The starting design is a nanobody (VHH) directed against a NIPSNAP family containing protein from Pseudomonadota, and it lies across the target's helices and a neighbouring strand.

Target sequence: MLYDVRTYTCRAGTLKKHLSLYAQSGFDIQRHHLGEPLAYLQTETGNVNSYTHIWIYQNAADREQRRATLQRDPKWQDYLMESAQAGYLLSQETRLMVPTSFFKP

Starting nanobody: QVQLQESGGGLVQAGGSLRLSCAASGYTFSNDLVAWYRQAPGKEREFVAAITSGGGTPYADSVKGRFTISRDNAKNTVYLQMNSLKPEDTAVYYCAALDAGRSPVPFYWGQGTQVTVSS

Modelled complex:
């Protein structure tokens, strides 16, 4: 199993606006193509203008295929356009990870 | 390595025109959303225009009717044609590419190009 751990940072004071936009316009479309996410968490302490979301794939080929179908969906492209117009996102950080041998989530 | 490079900025009189270009290397625009933003000194970065893979072209209200975004996929370049320029358009202009699902680093910015409109 391959875990795609993504942390996004928004401009100060805009995280709630961004998450609201995503919830209304992006989440269902992304879930349709990628499946159920493992987690969607906003930062409680530290950089409170950030959130982390985690997606699970069988392997890198599965991730490539499912993300390609997402890219071709016009509704996803519309969400990306709305997000660009809003300008809330500052940066994104991603890590591809695998479970440890002693613990499987 | 992905790089975005803006060009075409400069000094222009009010009412004039400029065409900005954003060229990509190590990255192909044809399948992604590309957007222009601008930032004046002491102000927050603001959205200007975007172009989607499907050809949609939203604009900020302050530039509608004066600016036109376009894409040349053969040259891997996005353009911003700016007509009827006003002093309020003075800013550093940045292009950005948003990942549409294929890159582990999905958000790229250029280094910016200065546009100065004299009254």
């Amino acid at each position: 199993m391959l875990y795609d751990v993504r942390t996004y940072t928004c401009r100060a004071g805009t995280l709630k606006k961004h998450l609201s936009l995503y919830a209304q316009s992006g989440f269902d479309i992304q879930r349709h193509h990628l499946g159920e996410p493992l987690a969607y968490l906003q930062t409680e302490t530290g950089n409170v203008n950030s959130y982390t979301h985690i997606w699970i794939y069988q392997n890198a080929a599965d991730r490539e295929q499912r993300r390609a179908t997402l890219q071709r969906d016009p509704k996803w492209q519309d969400y990306l356009m709305e997000s660009a117009q809003a300008g809330y996102l500052l940066s994104q950080e991603t890590r591809l990870m695998v479970p440890t041998s002693f613990f499987k989530p | 390595q992905v790089q975005l490079q803006e060009s075409g900025g400069g000094l222009v009189q009010a009412g004039g025109s400029l065409r900005l270009s954003c060229a990509a290397s190590g990255y192909t625009f044809s399948n992604d959303l590309v957007a222009w933003y601008r930032q004046a000194p002491g102000k927050e970065r603001e959205f200007v225009a975007a172009i989607t893979s499907g050809g949609g072209t939203p604009y900020a209200d302050s530039v509608k009717g004066r600016f036109t975004i376009s894409r040349d996929n053969a040259k891997n370049t996005v353009y911003l044609q700016m007509n009827s320029l006003k002093p309020e358009d003075t800013a550093v202009y940045y292009c950005a590419a948003l990942d549409a699902g294929r890159s582990p680093v999905p958000f790229y910015w250029g280094q910016g190009t200065q546009v100065t409109v004299s009254s």

Residues are numbered sequentially along each chain, not by an antibody scheme. Binder residues L33, F47, T52 and P58 cover a helical patch formed by target M81, A84 and Q85. In the framework, Y37 hydrogen bonds to the backbone of target A84, and E44 pairs with target R11. In CDR3, D99 and R102 form salt bridges with target R67 and E64, respectively, while F107 rests against target Q92. All structures and changes in binding described here come from computation, not experiment.

## Trial 1: R102→H and S103→R

These two CDR3 substitutions are predicted to be roughly neutral. H102 gives up the salt bridge with target E64 and lies against target R67 instead. S103 only grazed R67, and R103 finds no lasting partner. The salt bridge thus seems dispensable in this setting. The starting design remains the current lead.

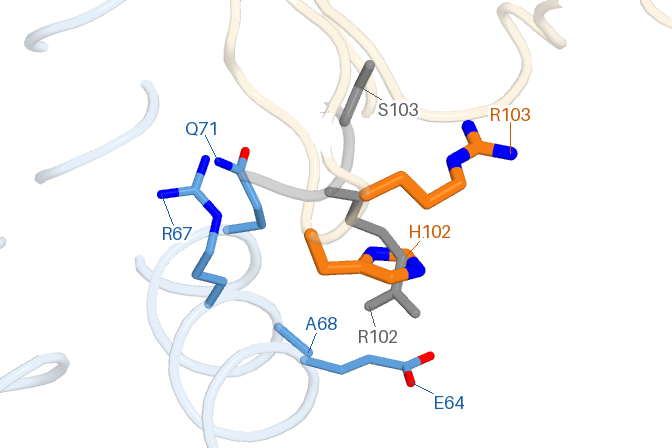
R102→H and S103→R, with old side chains in gray, new ones in orange and target E64, R67, A68 and Q71 in blue. Here and below, any dashes link polar atoms that lie close in one sampled model; the description keeps to bonds found in a majority of the models.

## Trial 2: P58→K and P106→G

Replacing these prolines is predicted to be strongly beneficial. K58 in CDR2 keeps the contacts with target M81 and Q85, while G106 in CDR3 brushes target Q92 and E93, where proline had no stable contact. The nanobody also repositions. Its T52 moves from target M81 to Q77, S53 gains a backbone hydrogen bond with Q77, and D99 adds a salt bridge with target R6, although L33 leaves target A84.

Glycine's flexibility may let CDR3 settle more comfortably, but neither substitution can be credited alone. Both are carried forward in the current lead.

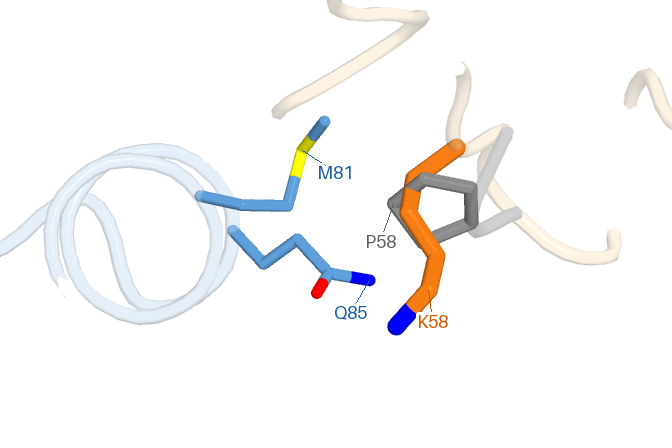
P58→K beside target M81 and Q85.

## Trial 3: S53→T and S103→T

The predicted effect of two serine-to-threonine substitutions is about neutral. T53 retains the backbone hydrogen bond with target Q77 and adds packing against it. T103, like serine, skims target T94, and now also R63. Both sites appear to have room for an extra methyl group, but the pair is not retained.

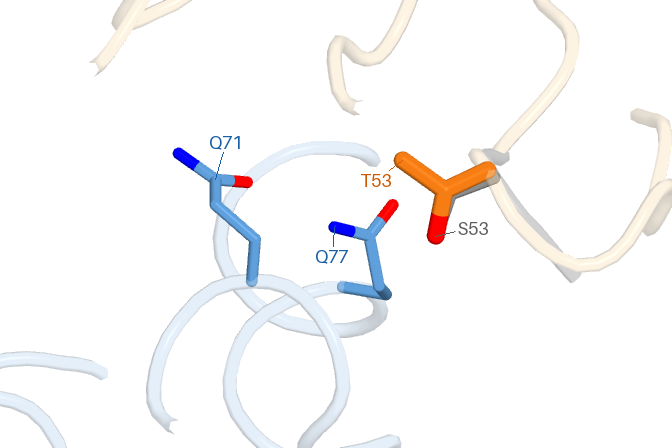
S53→T near target Q71 and Q77.

## Trial 4: T52→N and L98→W

This pair is predicted to be essentially neutral. N52 switches from target Q77 to M81, and W98 extends leucine's contact with target A84 to L80. Binder K58 gains a hydrogen bond to target Q85, but S53 loses its bond with Q77, and D99 loses its bond to target W76 and its contact with L80. Gains and losses may cancel, and the current lead stands.

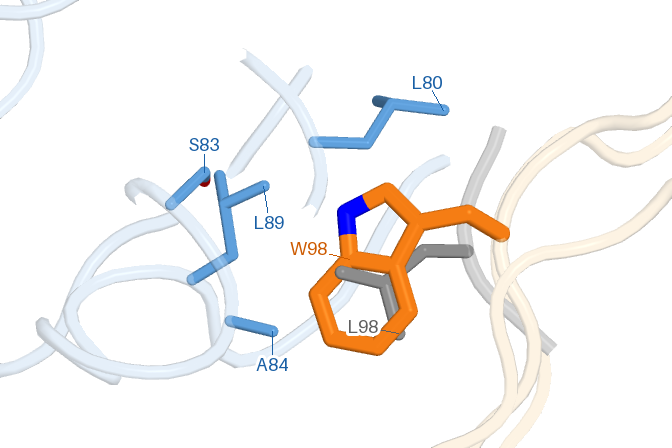
L98→W with target L80, S83, A84 and L89.

## Trial 5: D99→T and G106→N

Together these substitutions are predicted to be deleterious. In the current lead, D99 pairs with target R6 and R67, hydrogen bonds to Q71 and W76, and lies against W76 and L80. T99 makes only a backbone hydrogen bond with target Q92. N106 adds bonds to target Q92 and T94, but these apparently do not make up for the lost network or for glycine's flexibility. Neither is kept.

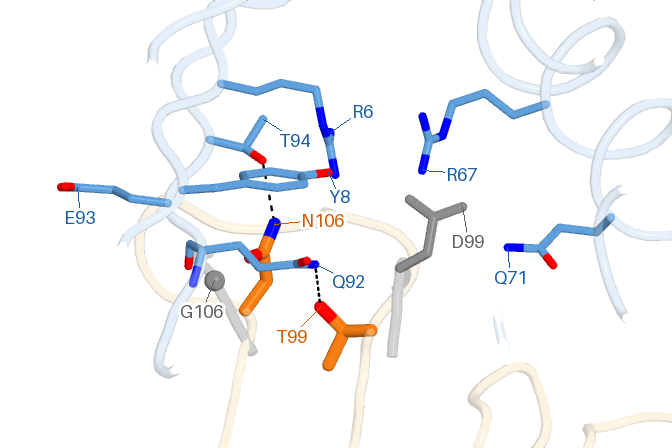
D99→T and G106→N among target R6, R67, Q71, Q92 and T94.

## Trial 6: A50→F and L98→W

Adding these two aromatic side chains is predicted to be strongly deleterious. A50 touched only target M81, whereas F50 spans L80, M81 and A84, and W98 again reaches L80 and A84. The nanobody moves, separating its L33 from M81 and its T52 and S53 from target Q77. Since W98 was tolerated in trial 4, crowding by F50, alone or with W98, is a likely cause. The pair is dropped.

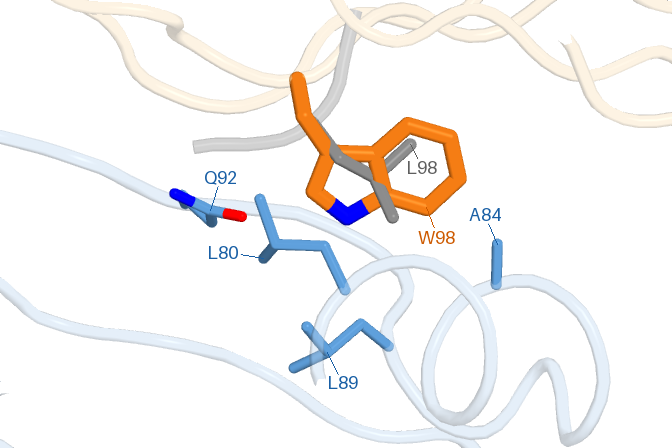
L98→W with target L80, A84, L89 and Q92.

## Trial 7: I51→Y and G106→Y

The two tyrosines are predicted to be strongly deleterious. Y51 loses isoleucine's faint contact with target M81, while Y106 spreads over target Q92, E93 and T94. Binder T52 and S53 let go of target Q77, and D99 loses its bond to target W76. Either ring might distort its loop, so broader contact at one position need not help. The current lead is unchanged.

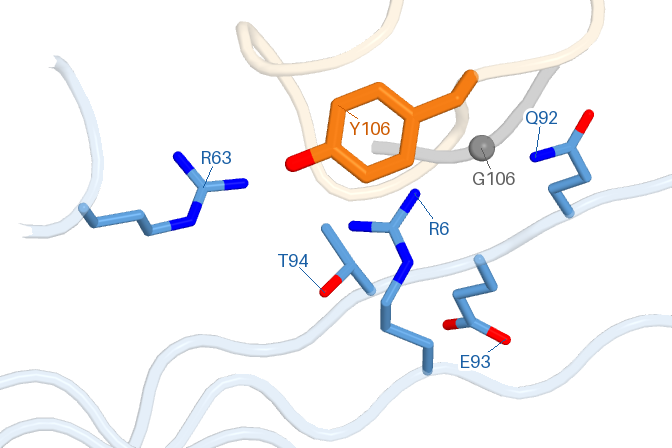
G106→Y with target R6, R63, Q92, E93 and T94.

## Trial 8: D99→Q and G106→Y

A deleterious effect is predicted for this combination. Glutamine is longer than aspartate and uncharged, and it reduces the network around target R6, R67 and Q71 to glancing contacts. Y106 leans on target Q92, and CDR2 again releases target Q77. Either substitution could be responsible, and neither is carried forward.

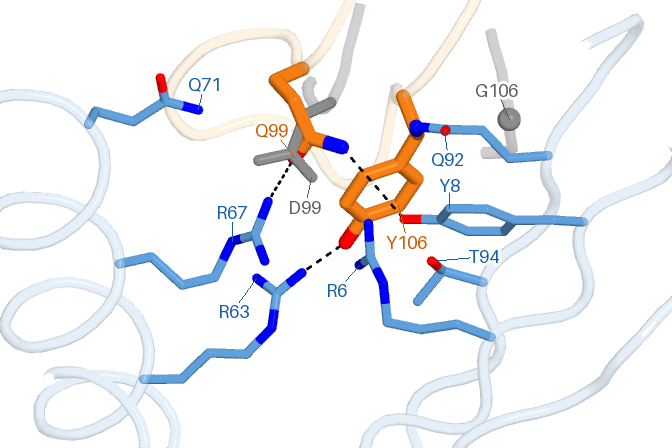
D99→Q and G106→Y among target R6, R67, Q71, Q92 and T94.

## Trial 9: G101→P and F107→L

These CDR3 substitutions are predicted to be close to neutral. P101 preserves glycine's backbone hydrogen bond with target R63. F107 lay along target L89 to Q92 and bonded to Q92 main chain to main chain. L107 loses that bond and the L90 contact but keeps the rest, suggesting that a smaller hydrophobic side chain suffices. The current lead stays.

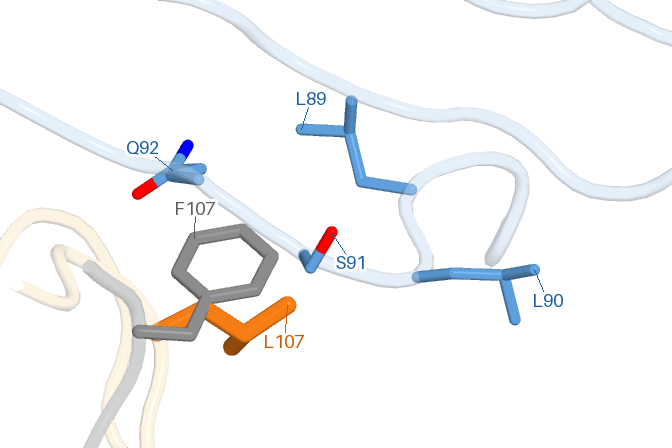
F107→L beside target L89, L90, S91 and Q92.

## Trial 10: L33→I and T57→Q

This pair is predicted to be deleterious. I33 in CDR1 meets target L80 and M81 as leucine did, and Q57 in CDR2 loses only a marginal contact with M81. The bond between binder S53 and target Q77 disappears, but it also did so in neutral trials. The contacts do not explain the result, and the pair is set aside.

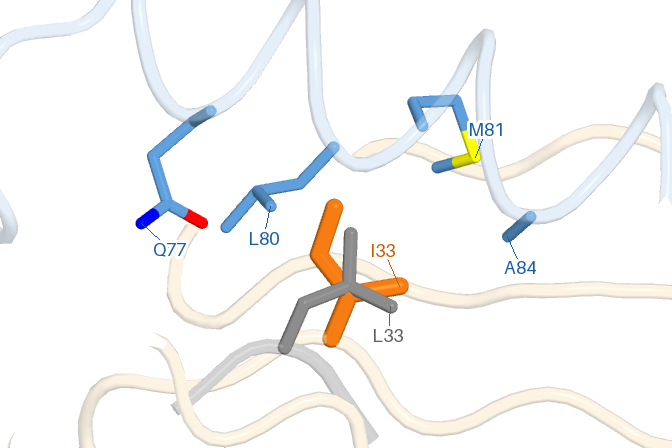
L33→I with target Q77, L80, M81 and A84.

## Trial 11: A35→K and T52→S

The predicted effect here is strongly deleterious. In the current lead, A35 just reaches target A84 and T52 rests on target Q77. The variant cannot be placed reliably on the target, so its contacts are unknown. A long, charged lysine may not fit where alanine sat, though S52 could contribute. Both are discarded.

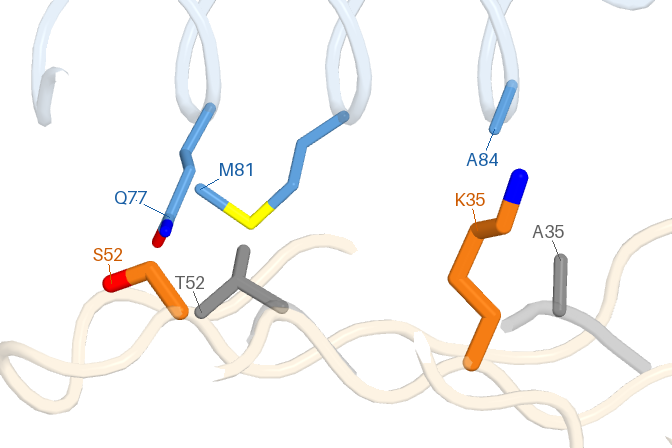
A35→K and T52→S with target Q77, M81 and A84.

## Trial 12: G106→A and F107→H

These adjacent substitutions are predicted to be deleterious. A106 loses glycine's light contact with the target strand, and H107 exchanges phenylalanine's broad packing for a hydrogen bond to target Q92. The nanobody reorients and gains hydrogen bonds elsewhere, but its D99 no longer pairs with target R6. A change at this end of CDR3 may therefore travel through the loop. The current lead is retained.

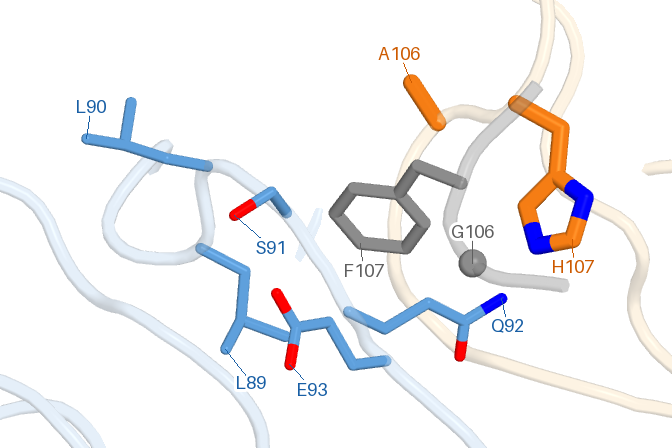
G106→A and F107→H along target L89, L90, S91, Q92 and E93.

## Trial 13: L33→R and F107→H

This combination is predicted to be strongly deleterious. It replaces two hydrophobic residues, L33 against target L80 and M81, and F107 against target L89 to Q92. No dependable arrangement of the complex emerges. Burying arginine's charge against leucine and methionine is a plausible penalty, although it is not tested alone. Neither substitution is kept.

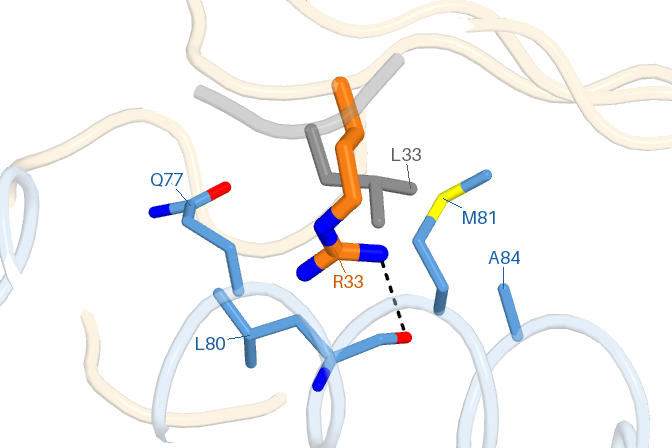
L33→R with target Q77, L80, M81 and A84.

## Trial 14: D99→N and G101→K

Making CDR3 more positive in this way is predicted to be deleterious. N99 keeps a backbone hydrogen bond with target Q71 and contact with L80, but forms no salt bridges. K101 loses the backbone bond with target R63 and only grazes R63 and R67. The added positive character probably suits this arginine-rich surface poorly, and the current lead stands.

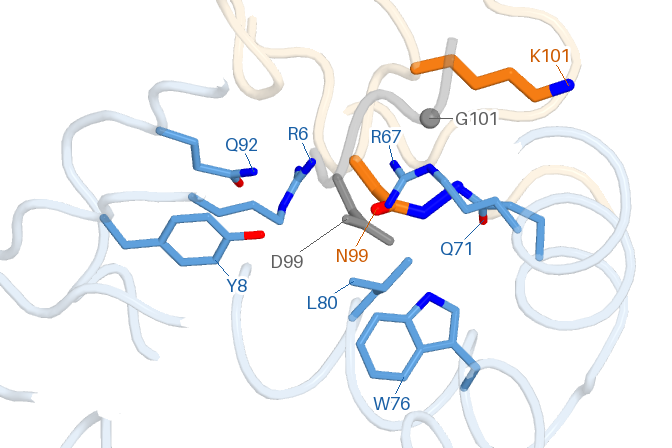
D99→N and G101→K near target R6, R67, Q71, W76 and L80.

## Trial 15: A50→Y and G101→W

Enlarging these two small residues is predicted to be strongly deleterious. A50 sat against target M81 and G101 bonded through its backbone to target R63, but the variant's placement is too uncertain to assign contacts. As in trial 6, a ring at binder position 50 may crowd the helix, though W101 could also interfere. The pair is dropped.

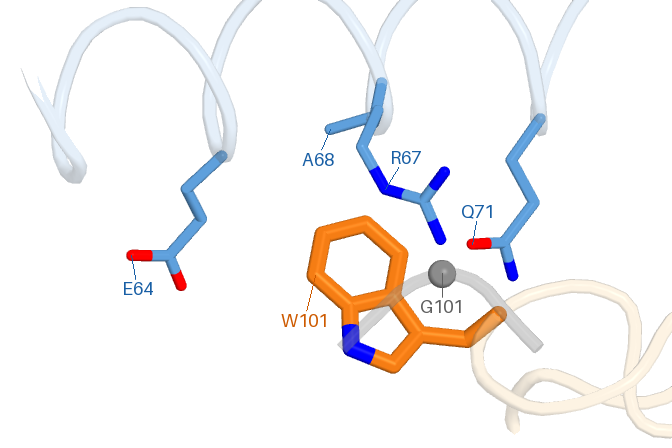
G101→W with target E64, R67, A68 and Q71.

## Trial 16: S53→N and D99→H

These substitutions are predicted to be about neutral. N53 touches target Q77 without serine's backbone hydrogen bond. H99 loses the aspartate's network and merely brushes target Q71, against which binder A100 now settles. The contacts do not explain why so large a loss is tolerated, and the result cautions against calling D99 essential. The current lead is unchanged.

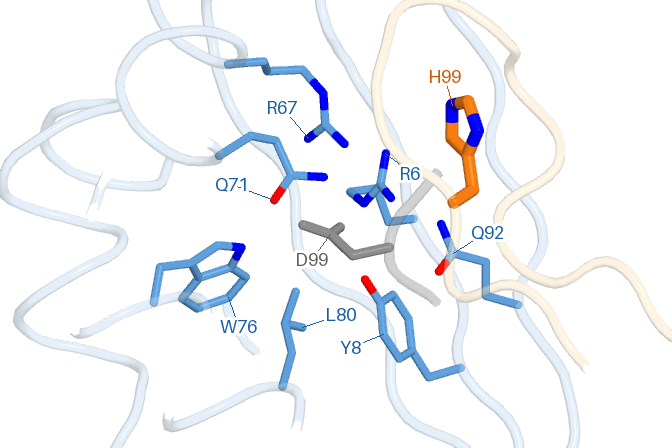
D99→H among target R6, R67, Q71, W76 and L80.

## Trial 17: K58→N and F107→H

A roughly neutral effect is predicted for this pair. N58 stays against target M81 and hydrogen bonds to Q85, where lysine simply packed. H107 keeps only a slight contact with target Q92, while binder D99 gains hydrogen bonds with target Y8 and R67. These gains may offset the lost strand packing, but the pair is not adopted.

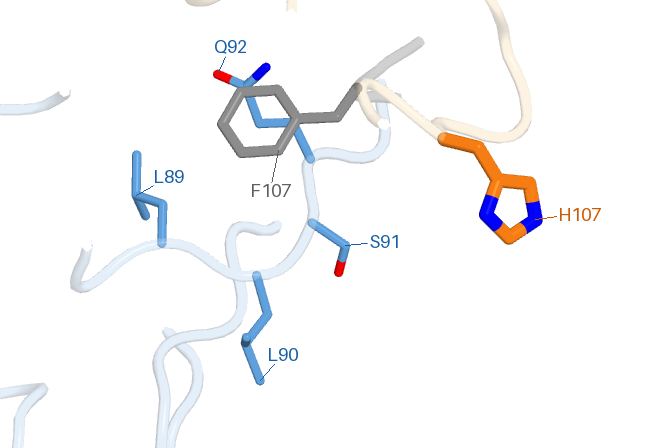
F107→H beside target L89, L90, S91 and Q92.

## Trial 18: G54→Y and F107→L

Together these substitutions are predicted to be beneficial. G54 in CDR2 had no consistent partner, whereas Y54 lies against target P74 and Q77. L107 covers less than phenylalanine but holds target S91 and Q92, with a backbone hydrogen bond to Q92. Because L107 belonged to a neutral pair in trial 9, the tyrosine's added surface is the likelier source of the gain, though it is not isolated. Both enter the current lead.

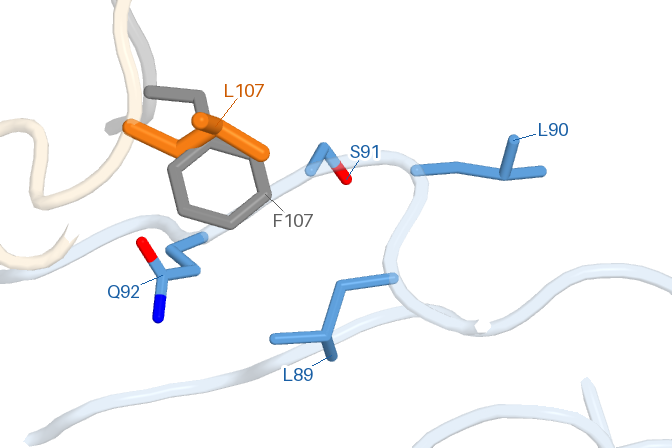
F107→L with target L89, L90, S91 and Q92.

## What the target asks of a binder

The best design overall carries G54→Y, P58→K, P106→G and F107→L. It is predicted to be far better than the start, and its interface is modelled with confidence.

Final nanobody: QVQLQESGGGLVQAGGSLRLSCAASGYTFSNDLVAWYRQAPGKEREFVAAITSYGGTKYADSVKGRFTISRDNAKNTVYLQMNSLKPEDTAVYYCAALDAGRSPVGLYWGQGTQVTVSS

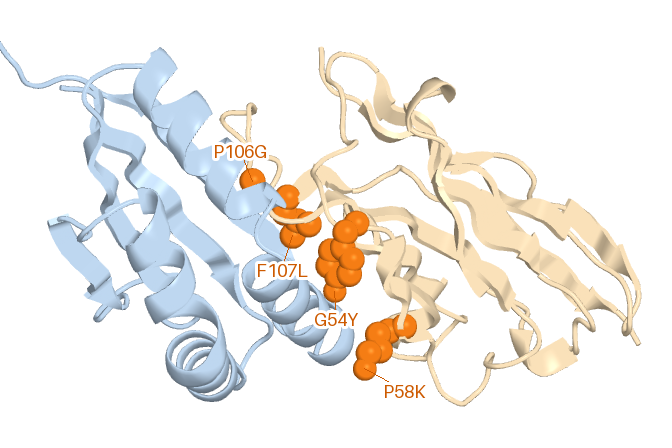
The final complex, with the target in pale blue, the binder in pale orange and side chains that differ from the start as orange spheres.

Over the target's helical patch of L80, M81, A84 and Q85, the predictions favor a close, largely hydrophobic fit from binder L33, Y37, F47, A50 and L98, with K58 alongside. Binder positions 35 and 50 are best kept small, and 33 and 35 uncharged. Nearby, binder T52 and S53 hold target Q77, and a tyrosine at 54 extends the interface to target P74. Binder E44 and R102 supply salt bridges to target R11 and E64.

Facing target R6, R63 and R67, the predictions favor aspartate at binder position 99, although histidine is tolerated in one pairing, and a compact residue at 101. Along target Q92 to T94, they favor backbone hydrogen bonds from binder residues 104 to 107, with glycine at 106 and leucine or phenylalanine at 107. These preferences are inferred from paired substitutions, but they point to avoiding bulk at 106, added positive charge opposite the arginines, and rings at 50 or buried charges against the helical patch.